Biochemist: How does a small protein cover a patch of helical leucines and isoleucines while accommodating the charged side chains among them? That is the problem on this target, the small ribosomal subunit protein uS4 N-terminal domain-containing protein from Nematocida.

The target sequence is: MRQLKFHEQKLLKKVDLLDWKGTSTQKEQMATSKYLLEDRETYVKYNLIVGKIRRLTLALAKLNDNEPTKQIIAKELTNRLHTLGLIGSKTLLECAKVGVGSFCKRRLSSILPAIEMVPDIKTSMAFIKGGHVKVGVDTVTDPALIITRSMEDYITWRDGSKVKETISAFNEDK

The starting minibinder is: SIEEVIERYGGSLDGQLAIMLYRYQKKHILDKEQFKYLMELIVDKDDPEEVEMYDLLYEELKKQ

Modelled complex:
């Protein structure tokens, strides 16, 4: 603890910060391609939030389990991440596993294929931007909208008959 | 006021976490050192809006 203050940068150089930078660039390219992210700023935004979650999770993990601070803050963190759909179980271990991909999977564009409303993410992007998707009573054209667990039940087609009729007419010969 | 901070910053996850830490320091669940430590983990020093959020929350705590 005490000796780390004046040589922290020197210690970080020994821990191979170059691997961090190389891995980050590769992860950015993979996430952008896989989830069709709009720009680099979107990836950077998710990565910054992930970093904040990781740092808070690690700090909480270091506290004694009997500490009221740990019990209360960990419950709030796990509840919030679970509500967003970022974790499956309300544990600090699950919070530590949250990555940029976790956020990308919660995008409206990623949710539509996951709930089988569309076959793939390219189609998802096209239908969302085309104004065919509603979340609740509102038409949403932003594919980057983060969908909570409760919001998943309210995703519908704005004009489902028109989209279904187009697909049906194309597939039917009669 | 804290209401203005909540309205301005409470829509994002990191804003919600910051407001949570503020509330727990105000309730004396966190001491001032714990609050400062945890807040520094979630505030992006390079983002002027996040620094402003932290400064506003800190000023609200001084009014106690």
């Amino acid at each position: 603890m005490r000796q780390l203050k004046f040589h922290e940068q020197k210690l970080l150089k020994k821990v191979d910060l170059l691997d961090w930078k190389g891995t980050s660039t590769q992860k950015e390219q993979m996430a952008t391609s896989k989830y069709l992210l709009e720009d680099r700023e979107t990836y950077v935004k998710y990565n910054l939030i992930v970093g904040k979650i990781r740092r808070l999770t690690l700090a909480l993990a270091k506290l004694n389990d009997n500490e009221p601070t740990k019990q209360i803050i960990a419950k709030e963190l796990t509840n919030r991440l679970h509500t967003l759909g970022l974790i499956g179980s309300k544990t600090l271990l699950e919070c530590a596993k949250v990555g940029v991909g976790s956020f990308c999977k919660r995008r409206l564009s990623s949710i539509l294929p996951a709930i089988e409303m569309v076959p793939d993410i390219k189609t998802s992007m096209a239908f969302i931007k085309g104004g065919h998707v509603k979340v609740g009573v509102d038409t949403v054209t932003d594919p980057a909208l983060i969908i909570t667990r409760s919001m998943e039940d309210y995703i519908t087609w704005r004009d489902g008959s028109k989209v279904k009729e187009t697909i049906s007419a194309f597939n039917e010969d009669k | 006021s804290i209401e203005e901070v909540i309205e301005r910053y409470g829509g994002s996850l990191d804003g919600q976490l910051a407001i949570m830490l503020y509330r727990y320091q105000k309730k004396h669940i966190l001491d001032k050192e714990q609050f400062k430590y945890l807040m520094e983990l979630i505030v992006d020093k390079d983002d002027p809006e996040e620094v402003e959020m932290y400064d506003l929350l800190y000023e609200e705590l001084k009014k106690q």

Structural biologist: The structures and outcomes here all come from computation, and none has been checked by experiment. Each trial is compared with the current lead, initially the starting design.

Biochemist: What does Q34I/I42A do to the binder?

Structural biologist: It is expected to reduce affinity sharply. In binder helix 3, Q34 only grazes target T69, whereas I42 rests against target K52 and L56. Alanine probably removes useful hydrophobic surface, but the variant cannot be placed reliably, and either mutation could contribute.

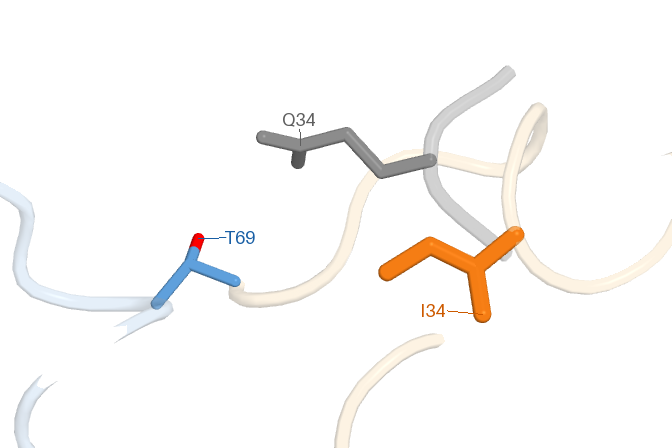
Q34I near target T69, overlaid on the earlier pose, with the old side chain gray, the new one orange and the target blue. Here and below, any dashes link polar atoms that lie close in one sampled model; a bond that most other predictions lack is treated as absent in the text.

Biochemist: And L30K/Y54R?

Structural biologist: A large predicted gain makes this the current lead. Binder loop residue 30 trades packing against target T69 for a light touch on P68, while position 54 has no lasting contact before or after. The binder shifts: L13 reaches target F103, L21 meets target I73, and Y24 hydrogen-bonds to the target's T69 backbone, though some packing on target I72 and E76 disappears. This repositioning may explain the gain, but neither mutation can be credited alone.

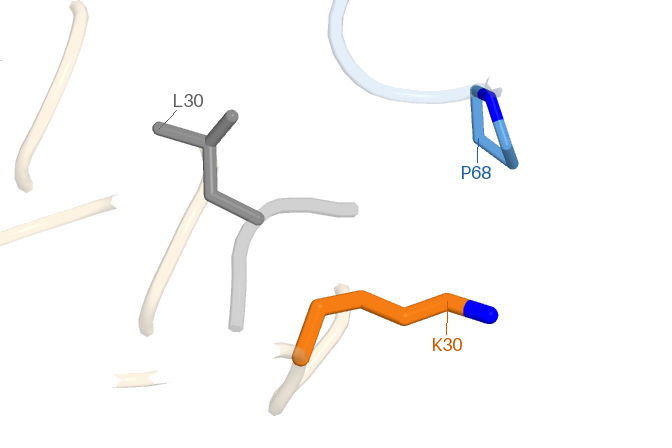
L30K beside target P68, with the old binder overlaid on the new pose.

Biochemist: How about D14I/I42D?

Structural biologist: The predicted loss is large. The lead holds target K52 through a salt bridge from D14 and a backbone hydrogen bond from I42. The variant has no dependable pose, but removing that bridge and putting a carboxylate beside hydrophobic target L56 are both plausible costs.

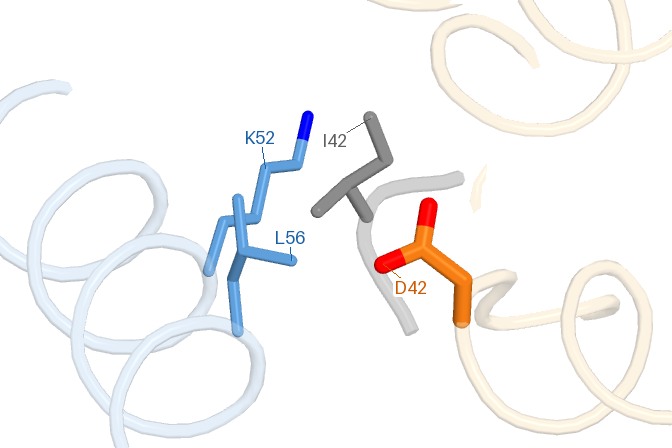
I42D with target K52 and L56, overlaid on the earlier pose.

Biochemist: What happens with Q16A/D46N?

Structural biologist: They are expected to reduce affinity greatly. Binder Q16 lies against target R80 and hydrogen-bonds to it, while binder D46 merely brushes target K13. Alanine's side chain cannot make that bond, a possible explanation, although the new arrangement is uncertain.

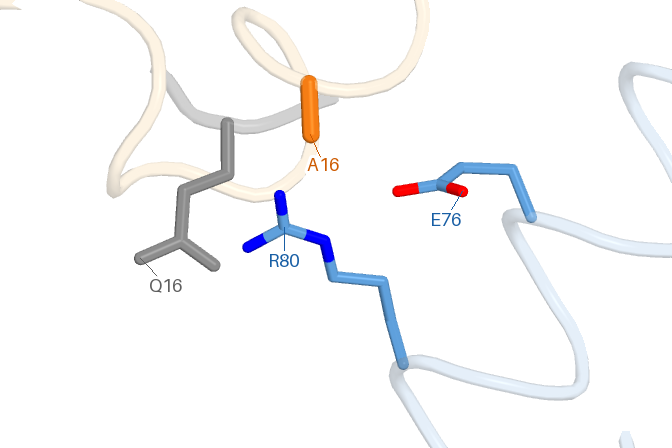
Q16A with target E76 and R80.

Biochemist: And D44L/E50W?

Structural biologist: That pair brings a steep predicted loss. Binder D44 forms a salt bridge with target K14, and binder E50 pairs with target K10 and K52. No trustworthy pose emerges, possibly because hydrophobic replacements cannot offer these lysines a countercharge.

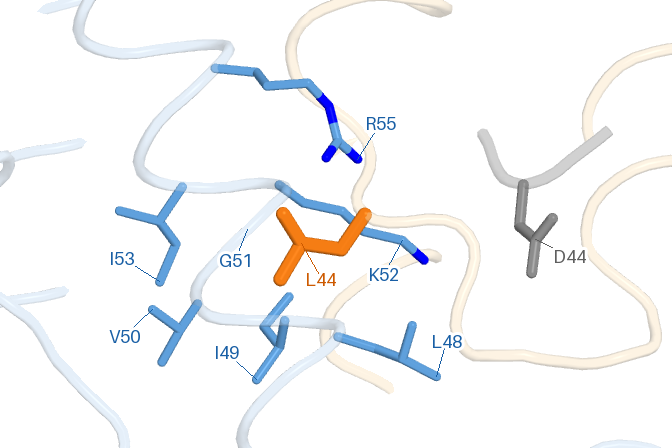
D44L overlaid on the earlier pose, near target residues including L48, K52 and R55.

Biochemist: What about K30L/I42V?

Structural biologist: This too is expected to reduce affinity considerably. Binder L30 gains packing on target I73, but binder V42, one carbon shorter than isoleucine, loses its packing on target K52 and L56, keeping only the backbone hydrogen bond. That shortfall may matter, although contacts also come and go elsewhere, including loss of binder Y24's bond to the target's T69 backbone.

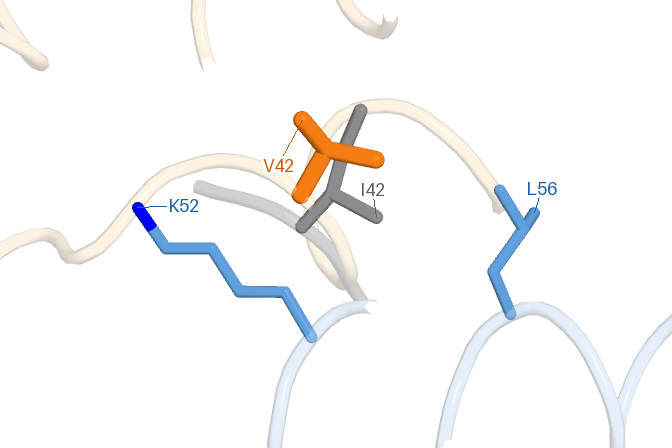
I42V with target K52 and L56.

Biochemist: How does L38I/L41V fare?

Structural biologist: It gives a large predicted loss. Binder L38 skims target L56, A59, T69 and I73, while binder L41 meets target R55 through packing and a backbone hydrogen bond. Both replacements branch at the beta carbon, which suits helices less well and might disturb helix 3. Without a reliable pose, that remains conjecture.

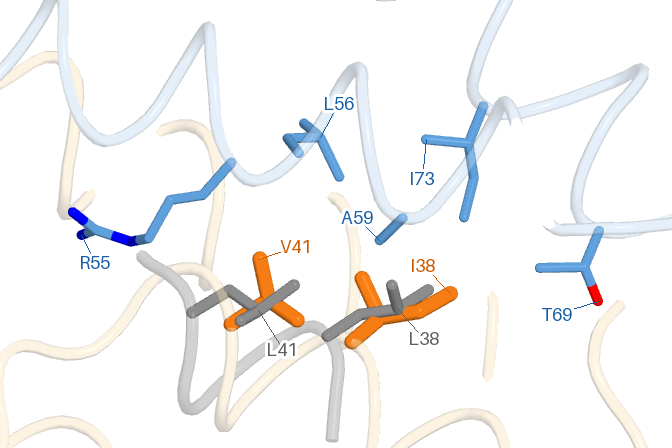
L38I and L41V with target R55, L56, A59, T69 and I73.

Biochemist: And Y24N/K30L?

Structural biologist: Together they are expected to enhance affinity greatly, and both carry forward into the current lead. Binder Y24 spans target P68, T69, I72 and I73, hydrogen-bonding to T69. The smaller N24 keeps contact with target I73 and hydrogen-bonds to E76 instead. Binder L30 leaves target P68 for I73, while binder I29 gains packing on target I72 and I73 and a backbone bond to T69. Binder M20, L21 and H28 give up contacts on that patch. Since K30L also appears in a losing pair, its value may depend on context: perhaps removing the ring lets the loop settle.

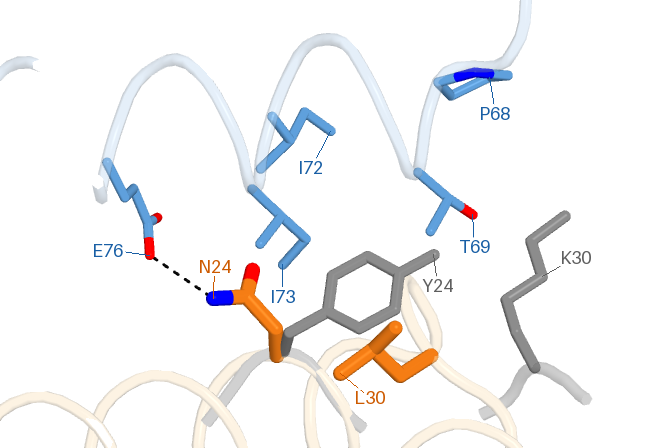
Y24N and K30L with target P68, T69, I72, I73 and E76.

Biochemist: What does D14E/D44L do?

Structural biologist: Predicted affinity is essentially unchanged, so the lead stays. Binder E14 lies against target I49 and K52 without the former salt bridge. Binder L44 makes firmer contact with target L48 and K52, while binder I42 loses target L56. These changes may offset one another.

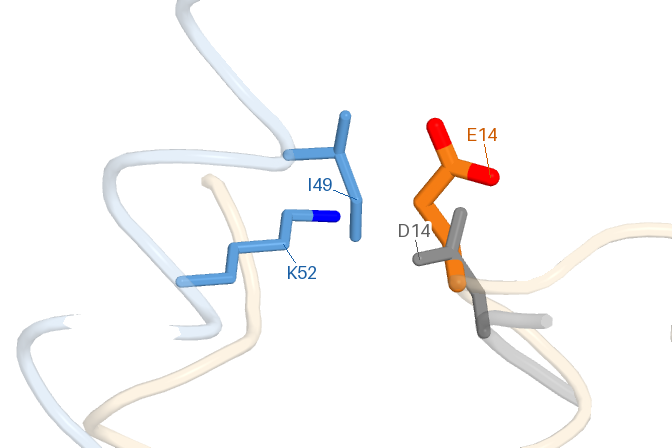
D14E with target I49 and K52.

Biochemist: How about N24M/I42W?

Structural biologist: A heavy predicted loss follows. Methionine cannot replace binder N24's hydrogen bond to target E76, and tryptophan may be too bulky where binder I42 meets target K52 and L56. Both are inferences, since the variant's placement is unresolved.

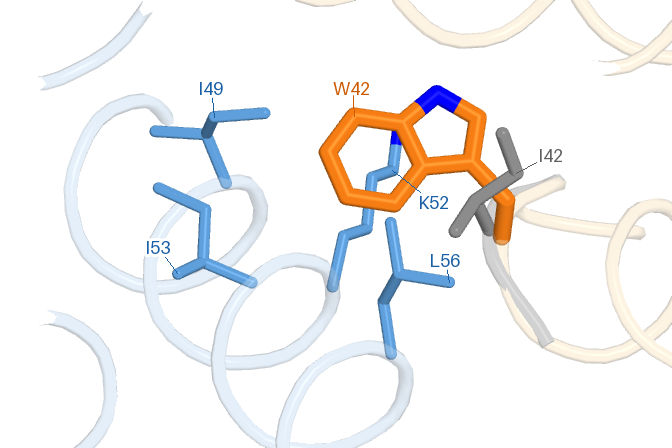
I42W with target I49, K52, I53 and L56, overlaid on the earlier pose.

Biochemist: And I29V/E52Q?

Structural biologist: No appreciable change is predicted, and neither mutation is kept. Binder V29 preserves the backbone bond to target T69 and the packing on I72 and I73, so valine seems sufficient here. Binder position 52 has no persistent target contact in either form.

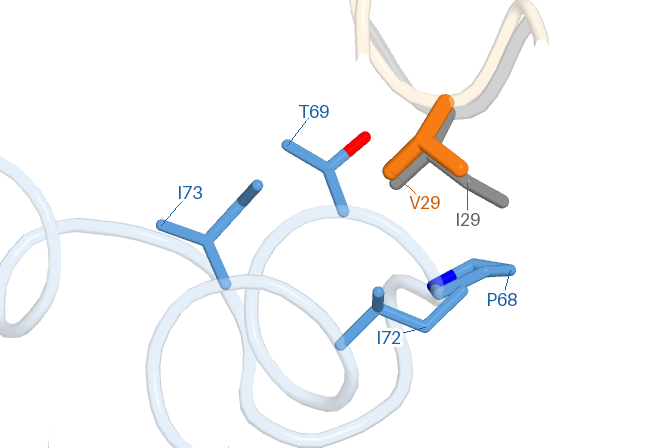
I29V with target P68, T69, I72 and I73.

Biochemist: What comes of L13H/L30F?

Structural biologist: They are expected to reduce affinity severely. Binder L13 nestles among target I49, R80, L84 and F103, a largely nonpolar setting that probably suits histidine poorly. Phenylalanine might also crowd binder L30's place on target I73. There is no credible pose to distinguish these possibilities.

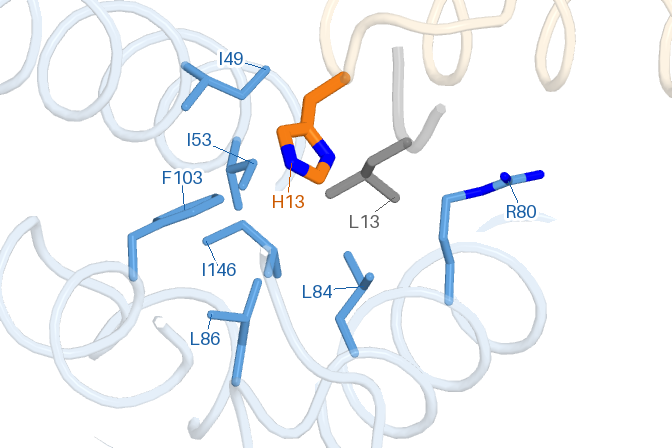
L13H among target residues including I49, R80, L84 and F103.

Biochemist: And M20R/L30N?

Structural biologist: Here the predicted loss is large. Binder M20 lies along target E76, and binder L30 against target I73. Arginine could pair with the target's E76 but might be repelled by its nearby R80, while asparagine sacrifices hydrophobic surface. The new contacts cannot be assigned reliably.

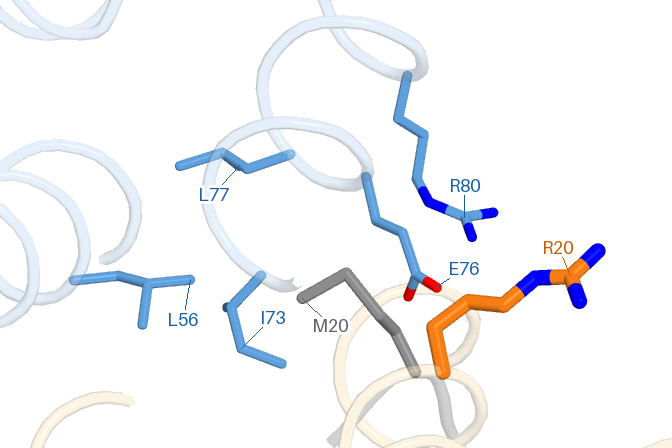
M20R with target L56, I73, E76, L77 and R80, overlaid on the earlier pose.

Biochemist: What about I29A/L30K?

Structural biologist: The pair is expected to reduce affinity, though less drastically. Binder A29 loses its hold on target T69, I72 and I73, and binder K30 only brushes target P68 and T69. Binder N24's bond to target E76 disappears, and binder R23 approaches the like-charged target R80. Since L30K accompanies a predicted gain earlier, the problem may be removing both loop contacts in this setting.

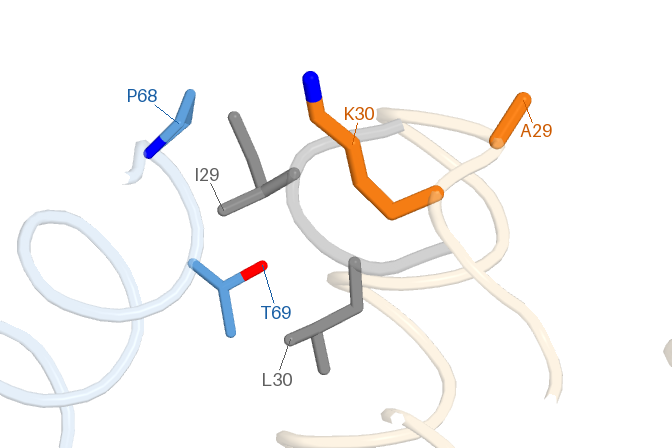
I29A and L30K near target P68 and T69, with the old binder overlaid on the new pose.

Biochemist: How does H28G/I29V compare?

Structural biologist: Expected affinity holds about level, leaving the lead in place. Binder residue 28 has no steady target partner as histidine or glycine. Binder V29 again keeps its contacts, adding some packing against target T69.

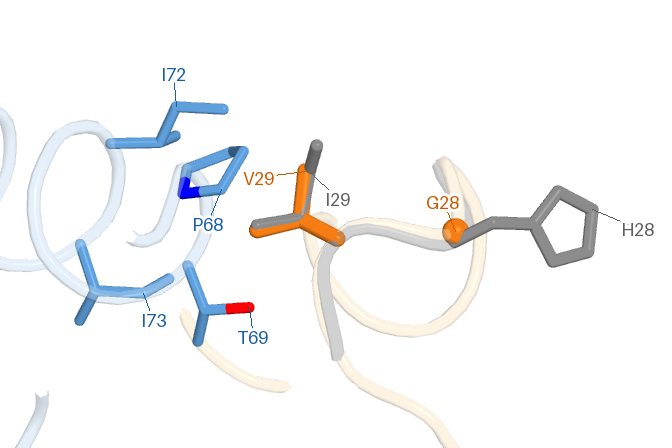
H28G and I29V with target P68, T69, I72 and I73.

Biochemist: And D14L/L41A?

Structural biologist: Neither a gain nor a loss is predicted, so the lead stands. Binder L14 gives up the salt bridge but still rests on target K52, and binder A41 retains both packing and the backbone bond with target R55. Binder I42 loses its packing on target K52, while binder Y37 gains contacts with target A59 and L63, perhaps compensating.

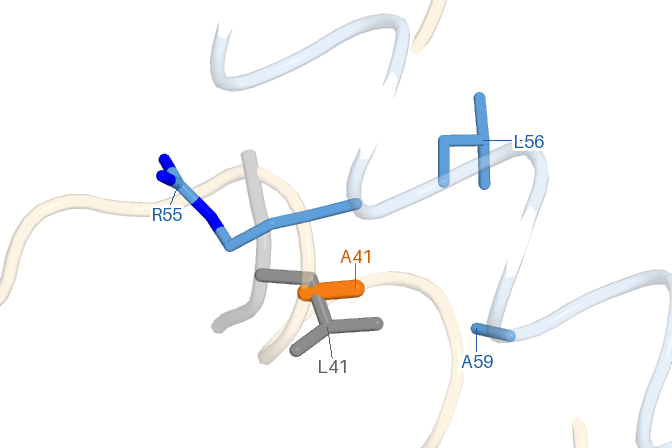
L41A with target R55, L56 and A59.

Biochemist: Which design is best overall?

Structural biologist: The one carrying Y24N/Y54R, with position 30 back to leucine. It shows a large predicted gain over the start and a confidently modelled interface.

Its sequence is: SIEEVIERYGGSLDGQLAIMLYRNQKKHILDKEQFKYLMELIVDKDDPEEVEMRDLLYEELKKQ

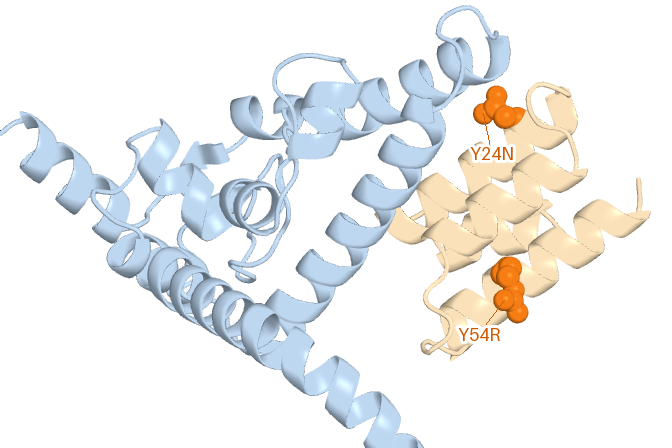
The final complex, with the target pale blue, the binder pale orange and the Y24N and Y54R side chains as orange spheres.

Biochemist: So what does this target want from a binder?

Structural biologist: The predictions favor aliphatic side chains of the right size: binder L13 by target L84 and F103, binder L38 and I42 on target L56, and isoleucine or valine at 29, alongside L30, over target I72 and I73. Around these, they favor binder N24 bonding to target E76, binder Q16 and M20 against target R80 and E76, and binder E50 pairing with target K52. Backbone bonds from binder positions 29 and 41 reach target T69 and R55.

Binder position 14 tolerates glutamate or leucine, and 41 tolerates alanine, in the pairs tried. The predictions disfavor replacing I42 with smaller, charged or bulkier residues, making position 13 polar, or stripping both hydrophobic loop contacts. Because mutations come in pairs, each of these single-position lessons remains an inference.